# Reading a minibinder interface, mutation by mutation

The target is a nucleotidyltransferase domain protein from Lentisphaerae bacterium ADurb.BinA184.

Target sequence: MSQMLNERDIQEIVRRIVEVADPERIILFGSYANGTATEDSDVDLLVVTEALVGPREETVRVRRALDPFRVGFDLILCSTEDFEVRRQAKWHIVYEADKTGRLLYDRRGIQPTGAQRVA

Starting minibinder sequence: QLISEDEFAKRLRAAGKNEKLFIEALKAYGVTDIDEEDYEVIKEIVAEDDDKEKLFRLKKYITIYFQNNDIPFRLN

Folding the sequences together gives this model.
Amino acid sequence: MSQMLNERDIQEIVRRIVEVADPERIILFGSYANGTATEDSDVDLLVVTEALVGPREETVRVRRALDPFRVGFDLILCSTEDFEVRRQAKWHIVYEADKTGRLLYDRRGIQPTGAQRVA
Amino acid sequence: QLISEDEFAKRLRAAGKNEKLFIEALKAYGVTDIDEEDYEVIKEIVAEDDDKEKLFRLKKYITIYFQNNDIPFRLN
């Protein structure tokens, strides 16, 4: 039985991915990012890493870190180099994720979307 | 030789809801190992009436297929 994730779940997901993959950024896209998610929706995540030698094996490592969550994940992993190329190619899902997604994590410390700083 | 994104898009448009032509286009684009579970997913994509959602699900399916088979990033 699938349940919808809340913001606390999303932040824990980010923490776990950062720990195992040390990504440059994590982007949430699809129905969770545009507010149309249901209990049956998969969580669509783009994980950008500086290097990606074995995509299949790295995906397994990331998926294992997310096992405690009782939802389906659609994980897309790419290197920073591939991300920069694919984000300009409108036929790639990465273009969609970059254009319409919600930035959850950036290694440079750029704040996630939706937060307004008071200072 | 694998077909380009532009040729792939043209073939998908021509296929419409014809599952066989849709699968032929997928194979020409590089999705060549389609088992029974893949076929069921593809049938659901082909049946999607919303063109934007159909394309989104298709792009996602293809990307994950290449990732799971260690097929390098490629376009065209």

All structures and changes in binding described here are computed predictions rather than measurements.

## The acidic patch and its hydrophobic neighbours

The starting design is the reference until a variant surpasses it. Its Phe56 rests against target Phe29, Gly30, Ile93 and Glu96, while its Lys60 forms salt bridges with target Asp44 and Asp74. How does F56I+K60N look for predicted binding?

Prediction: Poor; binding deteriorates sharply. No reliable complex emerges. Losing the aromatic ring, the positive charge or both may be responsible.

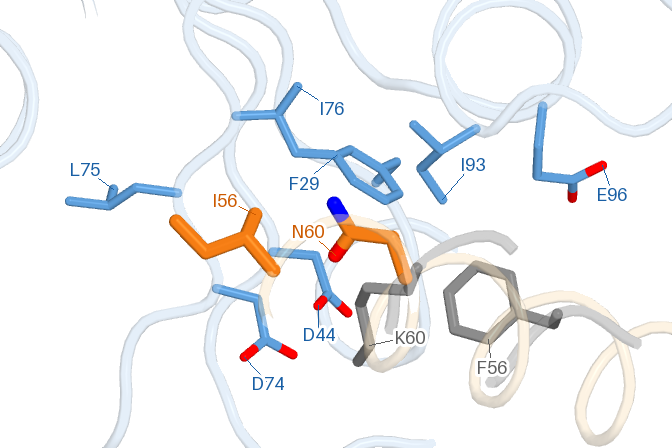
F56I+K60N near target Phe29, Asp44, Asp74 and Ile93, with old side chains gray, new ones orange and target residues blue. Throughout, dashed lines are the polar contacts of just the one model drawn; a bond that most other predictions lack is treated as absent in the text.

Binder Lys60 pairs with the target's aspartates, and binder Asp70 engages both the charge and the backbone of target Arg56. Is K60H+D70Y expected to be affinity-enhancing, affinity-reducing or neutral?

Prediction: Strongly affinity-reducing. The binder cannot be placed with confidence. Histidine is mostly uncharged and tyrosine is neutral, so both sites probably lose their charge pairing.

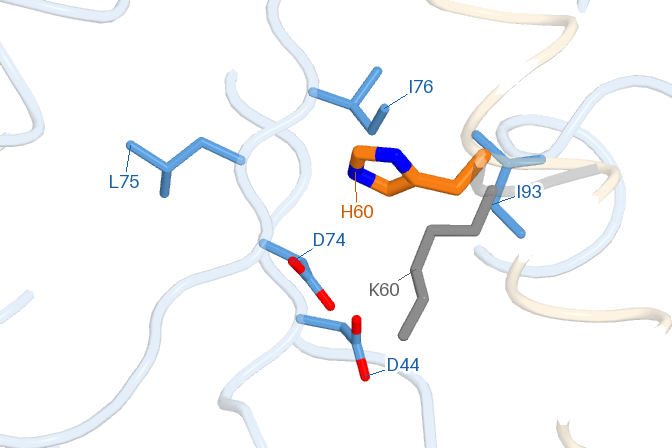
K60H beside target Asp44, Asp74 and Ile93.

Binder Glu5 lies against target Trp91, and binder Arg74 grazes target His92. Does E5I+R74H improve predicted binding?

Prediction: No, a regression. Neither new residue holds a steady contact. Binder Ala28 and Tyr29 now meet target Trp91, with Tyr29 also reaching target His92, which suggests a shifted, less favorable fit.

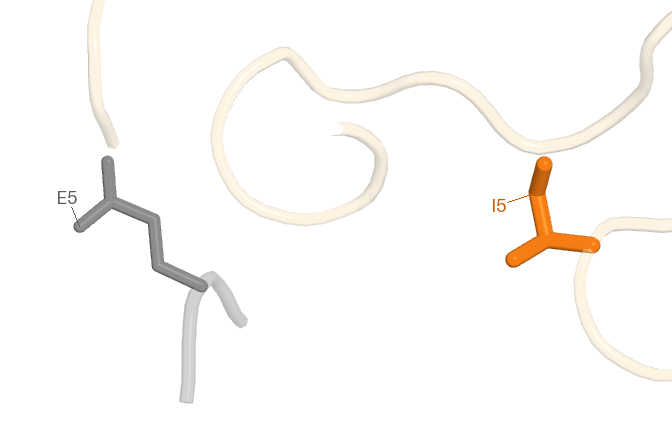
E5I, with the old binder overlaid on the new pose and no target residue close enough to draw.

Binder Phe56 covers target Phe29 and Ile93. Binder Lys59 lies along target Trp91 and Ile93 and hydrogen-bonds to the target's Lys90 backbone. What is the binding outlook for F56E+K59G?

Prediction: Poor, with a large loss. Glu56 sits near the like charge of target Glu96, and Gly59 only brushes target Ile93. Repulsion and lost packing plausibly both contribute.

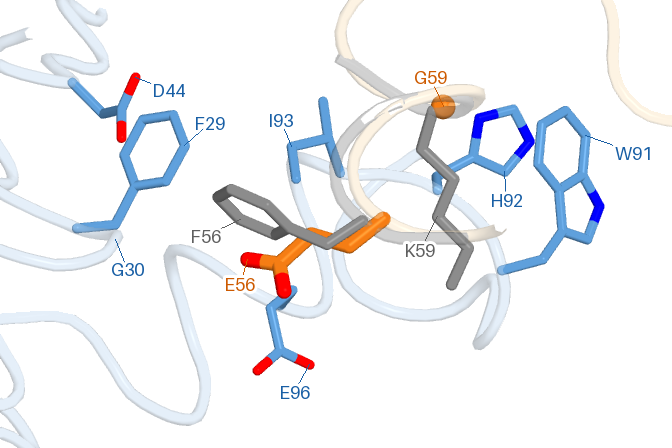
F56E+K59G among target Phe29, Trp91, Ile93 and Glu96.

## The target's strand and the binder's fourth helix

Binder Gln67 touches target Pro55 and hydrogen-bonds to target Thr59 and the backbone of strand residues Leu75 and Leu77. Binder Phe73 contacts target Val85, Arg86 and His92. How should the predicted effect of Q67R+F73Y be classified?

Prediction: Affinity-reducing, by a wide margin. The binding arrangement becomes uncertain. Arginine lacks glutamine's paired donor and acceptor, which suit an exposed strand edge, though the tyrosine could also contribute.

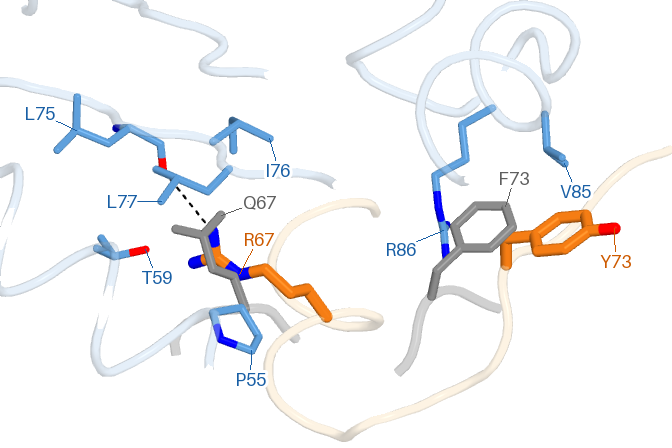
Q67R+F73Y with target Thr59, Leu75, Leu77, Val85 and Arg86.

Binder Phe56 spans target Phe29, Gly30, Ile93 and Glu96, while binder Gln67 bonds to the target's strand. Is F56M+Q67N a predicted improvement?

Prediction: No, a large regression. Met56 keeps only target Phe29 and Gly30, Asn67 has no stable partner, and binder Lys60 and Ile64 lose their packing against target Asp74. Asparagine retains the amide but may be too short to reach the strand.

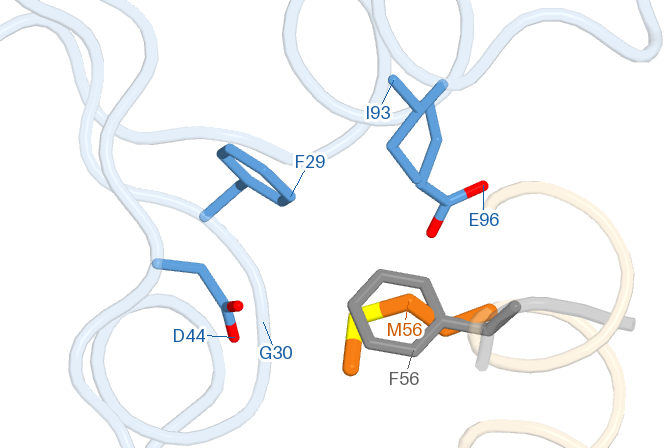
F56M near target Phe29, Gly30, Ile93 and Glu96.

Binder Phe56 sits against target Phe29 and Gly30, and binder Ile64 against target Asp74. How does F56Y+I64A look for modelled binding?

Prediction: Poor; binding is much weaker. No dependable pose is found. The added hydroxyl may fit badly, or alanine may leave a gap, and the two effects cannot be separated.

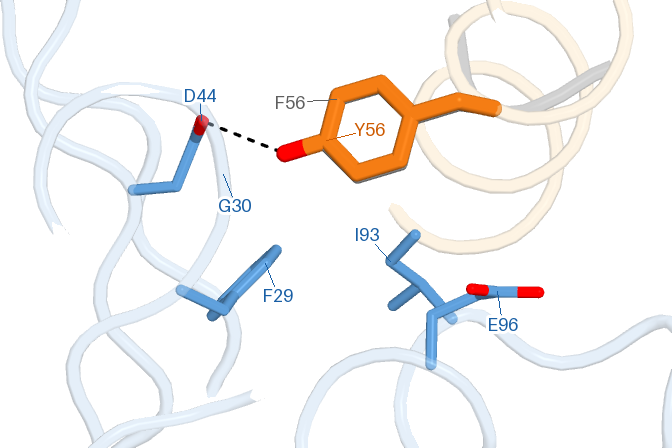
F56Y beside target Phe29, Gly30, Asp44 and Glu96.

Binder Phe56 and Lys60 both touch target Ile93, with Lys60 also bridging target Asp44 and Asp74. Should F56L+K60M be expected to enhance affinity, reduce it or leave it alone?

Prediction: It greatly reduces affinity. Leu56 loses target Gly30, while Met60 nestles against target Phe29, Asp74, Ile76 and Ile93 without salt bridges. Binder Thr63 gains a hydrogen bond to the target's Ile93 backbone, but binder Gln67 loses those to target Thr59 and Leu75. Hydrophobic contact seems a poor substitute for charge here.

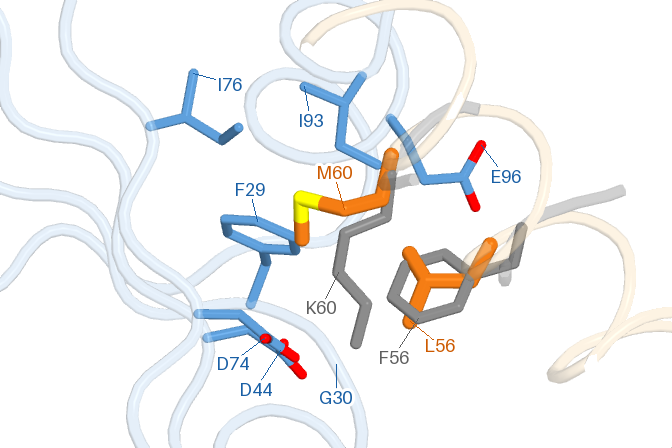
F56L+K60M among target Phe29, Asp44, Asp74 and Ile93.

Binder Leu55 leans on target Trp91, and binder Lys60 pairs with target Asp44 and Asp74. Does L55R+K60D improve computed binding?

Prediction: No, a severe regression. There is no trustworthy pose to inspect, but an aspartate facing the target's aspartates would probably be repelled. Arg55's share is unknown.

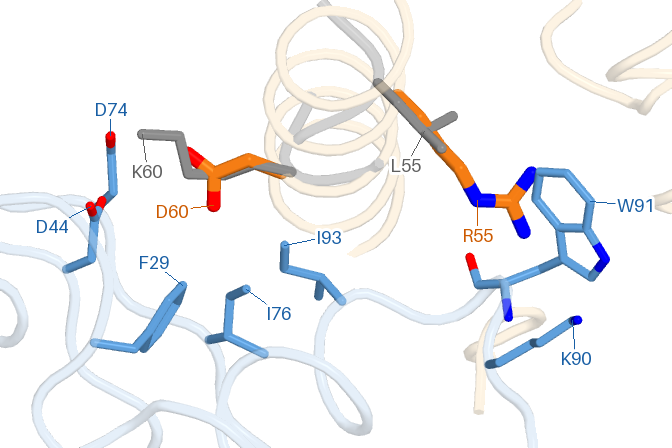
L55R+K60D overlaid on the earlier pose, near target Asp44, Asp74 and Trp91.

Binder Phe56 contacts target Phe29, Gly30, Ile93 and Glu96, and binder Lys59 contacts target Lys90, Trp91 and Ile93. How is F56Q+K59R expected to fare?

Prediction: Poorly; binding deteriorates. Gln56 only skims target Ile93. Arg59 keeps the packing, bonds to the target's Trp91 backbone and forms a salt bridge with target Glu96. These contacts apparently cannot make up for the missing ring.

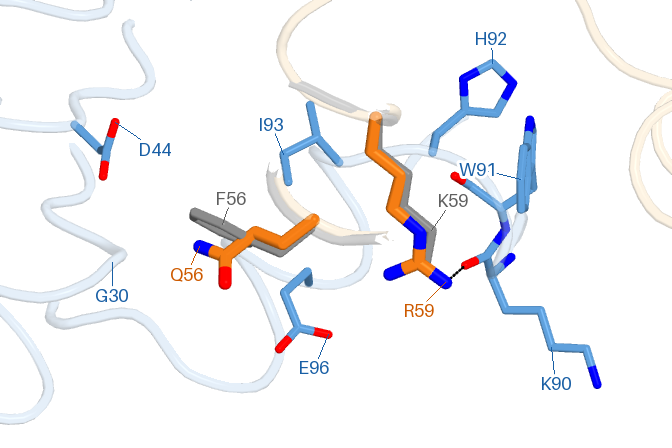
F56Q+K59R with target Lys90, Trp91, Ile93 and Glu96.

Binder Glu5 touches target Trp91, while binder Lys60 serves the target's acidic patch. Is E5D+K60N predicted to be affinity-enhancing, affinity-reducing or neutral?

Prediction: Heavily affinity-reducing. The complex is again uncertain. K60N has now fared badly with different partners, which implicates the lysine's charge without isolating it.

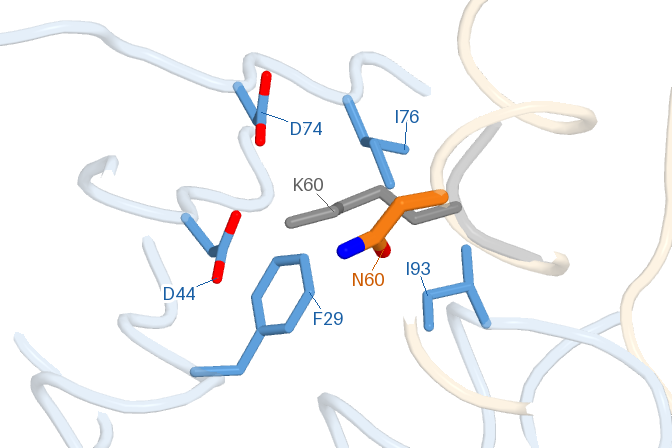
K60N overlaid on the earlier pose, near target Asp44 and Asp74.

Binder Lys59 bonds to the backbone of target Lys90, and binder Gln67 to that of target Leu75 and Leu77. Does K59E+Q67E represent a predicted improvement?

Prediction: No, a major regression. No convincing placement results. Glu59 might repel target Glu96, and the Glu67 side chain cannot donate a hydrogen bond as glutamine does.

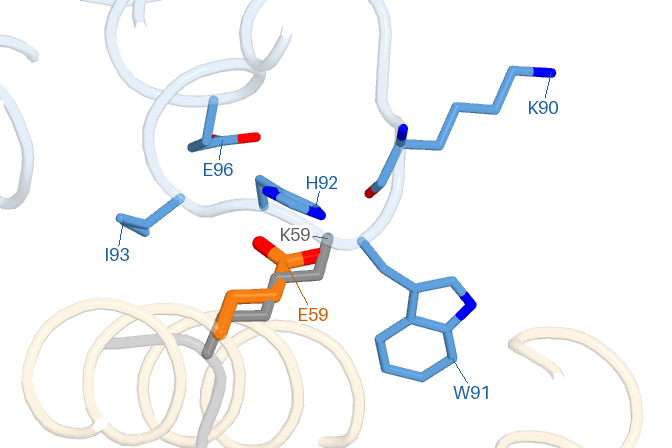
K59E beside target Lys90, Trp91 and Glu96.

## Around target His92 and Arg86

Binder Thr63 rests on target Ile76 and Ile93, and binder Phe73 on target Val85, Arg86 and His92. How does T63A+F73E look for predicted binding?

Prediction: Promising: binding improves, and this variant becomes the reference. Glu73 forms a salt bridge with target Arg86 and a hydrogen bond with target His92, while Ala63 lightly touches target Ile76, His92 and Ile93. An acid plausibly suits this basic patch better than a ring does, though the alanine may also help.

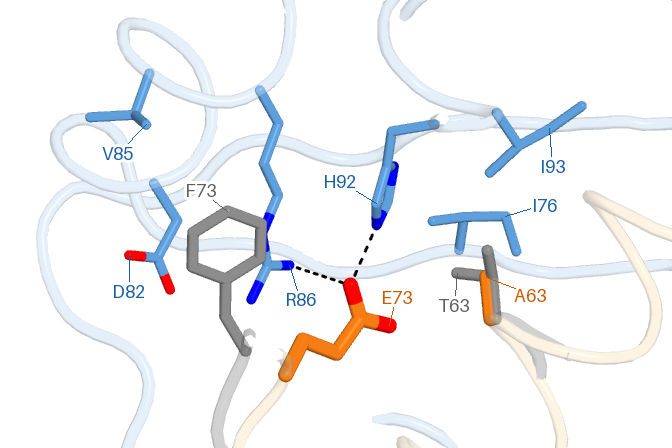
T63A+F73E near target Ile76, Arg86, His92 and Ile93.

Binder Ala63 grazes target Ile76, His92 and Ile93, and binder Ile64 now contacts target Asp74 and Ile76. How should the predicted effect of A63D+I64L be classified?

Prediction: Strongly affinity-reducing. Asp63 hydrogen-bonds to target His92 and the Ile93 backbone, and Leu64 keeps the same partners, but binder Gln67 loses target Pro55. Burying a charge may cost more than the new bonds return.

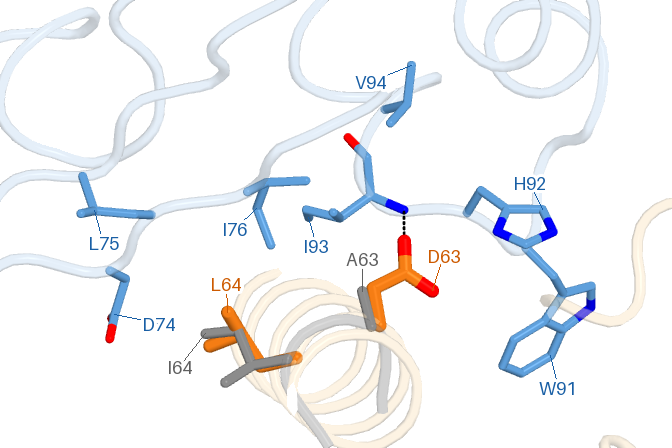
A63D+I64L with target Asp74, Ile76, His92 and Ile93.

In this reference, binder Lys59 pairs with target Glu96 besides contacting target Lys90, Trp91 and Ile93. Binder Glu73 holds target Arg86 and His92. Does K59G+E73I improve modelled binding?

Prediction: No, a regression. Gly59 hardly reaches target Ile93, and Ile73 lies against target Asp82 and Arg86 without polar bonds. Binder Glu5 gains a salt bridge to target Arg86, but binder Leu55 and Ile64 lose their packing. The losses probably outweigh the gains.

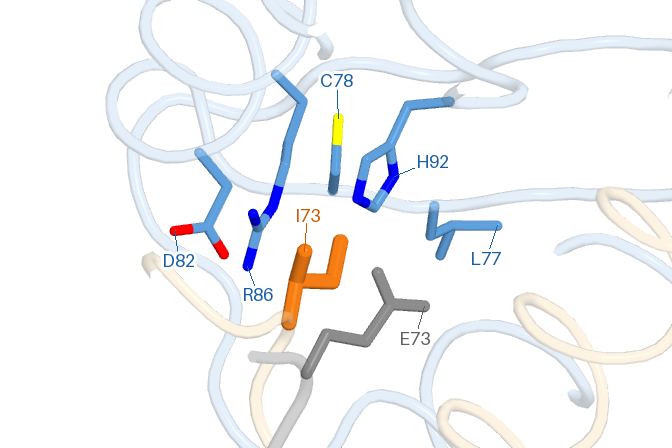
E73I beside target Asp82, Arg86 and His92.

## The target's aromatic residues and the binder's periphery

Binder Glu5 now just brushes target Trp91, and binder Leu75, in a loop, touches target Val85. What is the binding outlook for E5M+L75R?

Prediction: Promising: binding improves, and both mutations join the reference. Met5 settles against target Trp91, and Arg75 keeps target Val85 despite the like charge of target Arg86 nearby. Target Glu96 gains packing from binder Phe56 but loses its salt bridge with binder Lys59. Methionine's fit against the indole ring is a plausible cause, although neither mutation is tested alone.

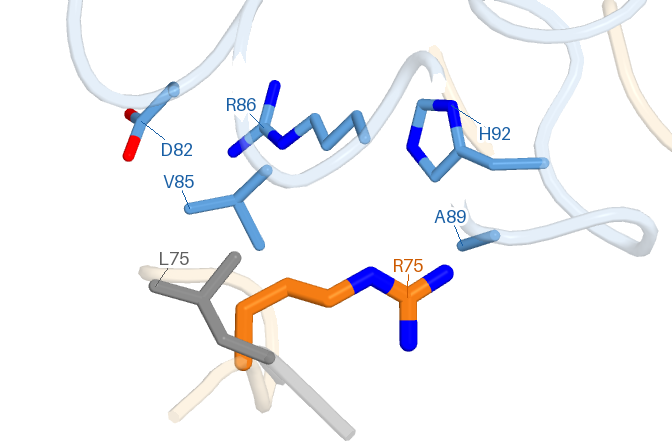
L75R near target Asp82, Val85 and Arg86.

Binder Met5 lies on target Trp91, while binder Ile62, in the fourth helix, has no lasting target contact. Is M5S+I62K expected to be affinity-enhancing, affinity-reducing or neutral?

Prediction: Sharply affinity-reducing. The binder's position becomes unreliable. Serine may be too small to cover the tryptophan, and Lys62 may disturb the binder's own fold.

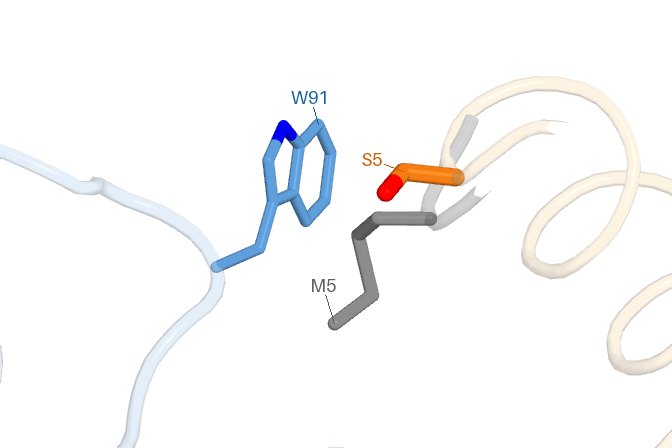
M5S overlaid on the earlier pose, beside target Trp91.

Neither binder Thr32, in a loop, nor binder Asp51, in the fourth helix, consistently touches the target. Is T32V+D51P a predicted improvement?

Prediction: No; binding is about the same, and the reference stays. Both new residues also lack steady target contacts, which likely explains the indifference.

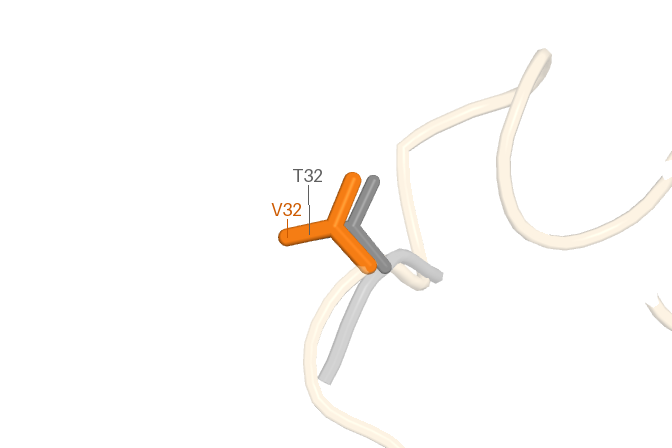
T32V, with no target residue near enough to draw.

Binder Phe56 covers target Phe29, Gly30, Ile93 and Glu96, and binder Ala63 skims target Ile76, His92 and Ile93. How does F56H+A63L look for computed binding?

Prediction: Poor; binding falls steeply. His56 exchanges the ring's packing for a hydrogen bond to target Glu96, and Leu63 presses on target Ile76 and His92. Binder Lys59 and Gln67 gain backbone hydrogen bonds, while binder Arg75 loses target Val85. Lost hydrophobic cover, crowding by leucine or both could be the cause.

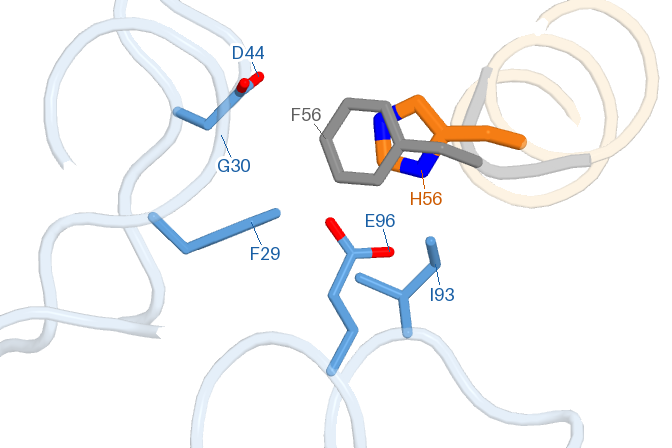
F56H among target Phe29, Gly30, Ile93 and Glu96.

## What the target wants from a binder

The best design carries E5M+T63A+F73E+L75R. It has a confidently modelled interface and is predicted to bind far better than the starting design.

Final sequence: QLISMDEFAKRLRAAGKNEKLFIEALKAYGVTDIDEEDYEVIKEIVAEDDDKEKLFRLKKYIAIYFQNNDIPERRN

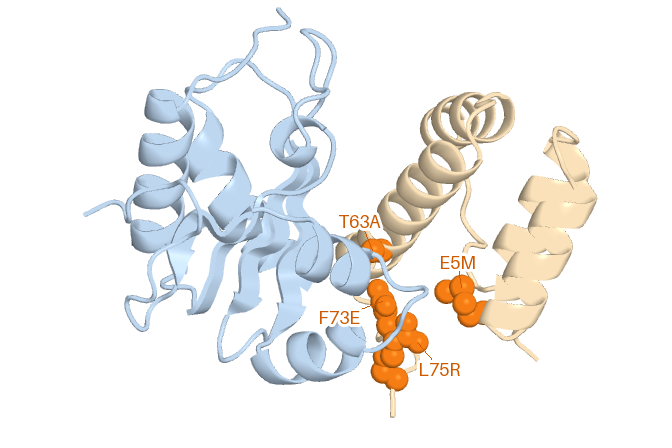
The final complex, with the target pale blue, the binder pale orange and side chains that differ from the start as orange spheres.

The predictions favor keeping the core of the binder's fourth helix. Phe56 supplies a nonpolar aromatic ring for target Phe29, Gly30 and Ile93. Lys59 lays a long, positive side chain along target Trp91 and Ile93, Lys60 balances target Asp44 and Asp74, and Ile64 adds packing beside it. Gln67 offers an amide long enough to reach target Thr59 and the strand backbone. Every variant that alters one of these positions fares worse, although paired mutations leave each individual role an inference.

Around that core, the predictions favor methionine at binder position 5 against target Trp91, a small residue at 63, and glutamate at 73 facing target Arg86 and His92. Binder Asp70 retains its bond to the target's Arg56 backbone, and binder Arg75 is at least tolerated beside target Val85.

They disfavor acids at binder positions 56, 59, 60, 63 and 67, loss of the positive charge at 60, and extra bulk at 63. Even close chemical relatives of Phe56 and Gln67 look risky, and a new hydrogen bond is no assurance of better predicted binding when established packing or charge pairing is lost.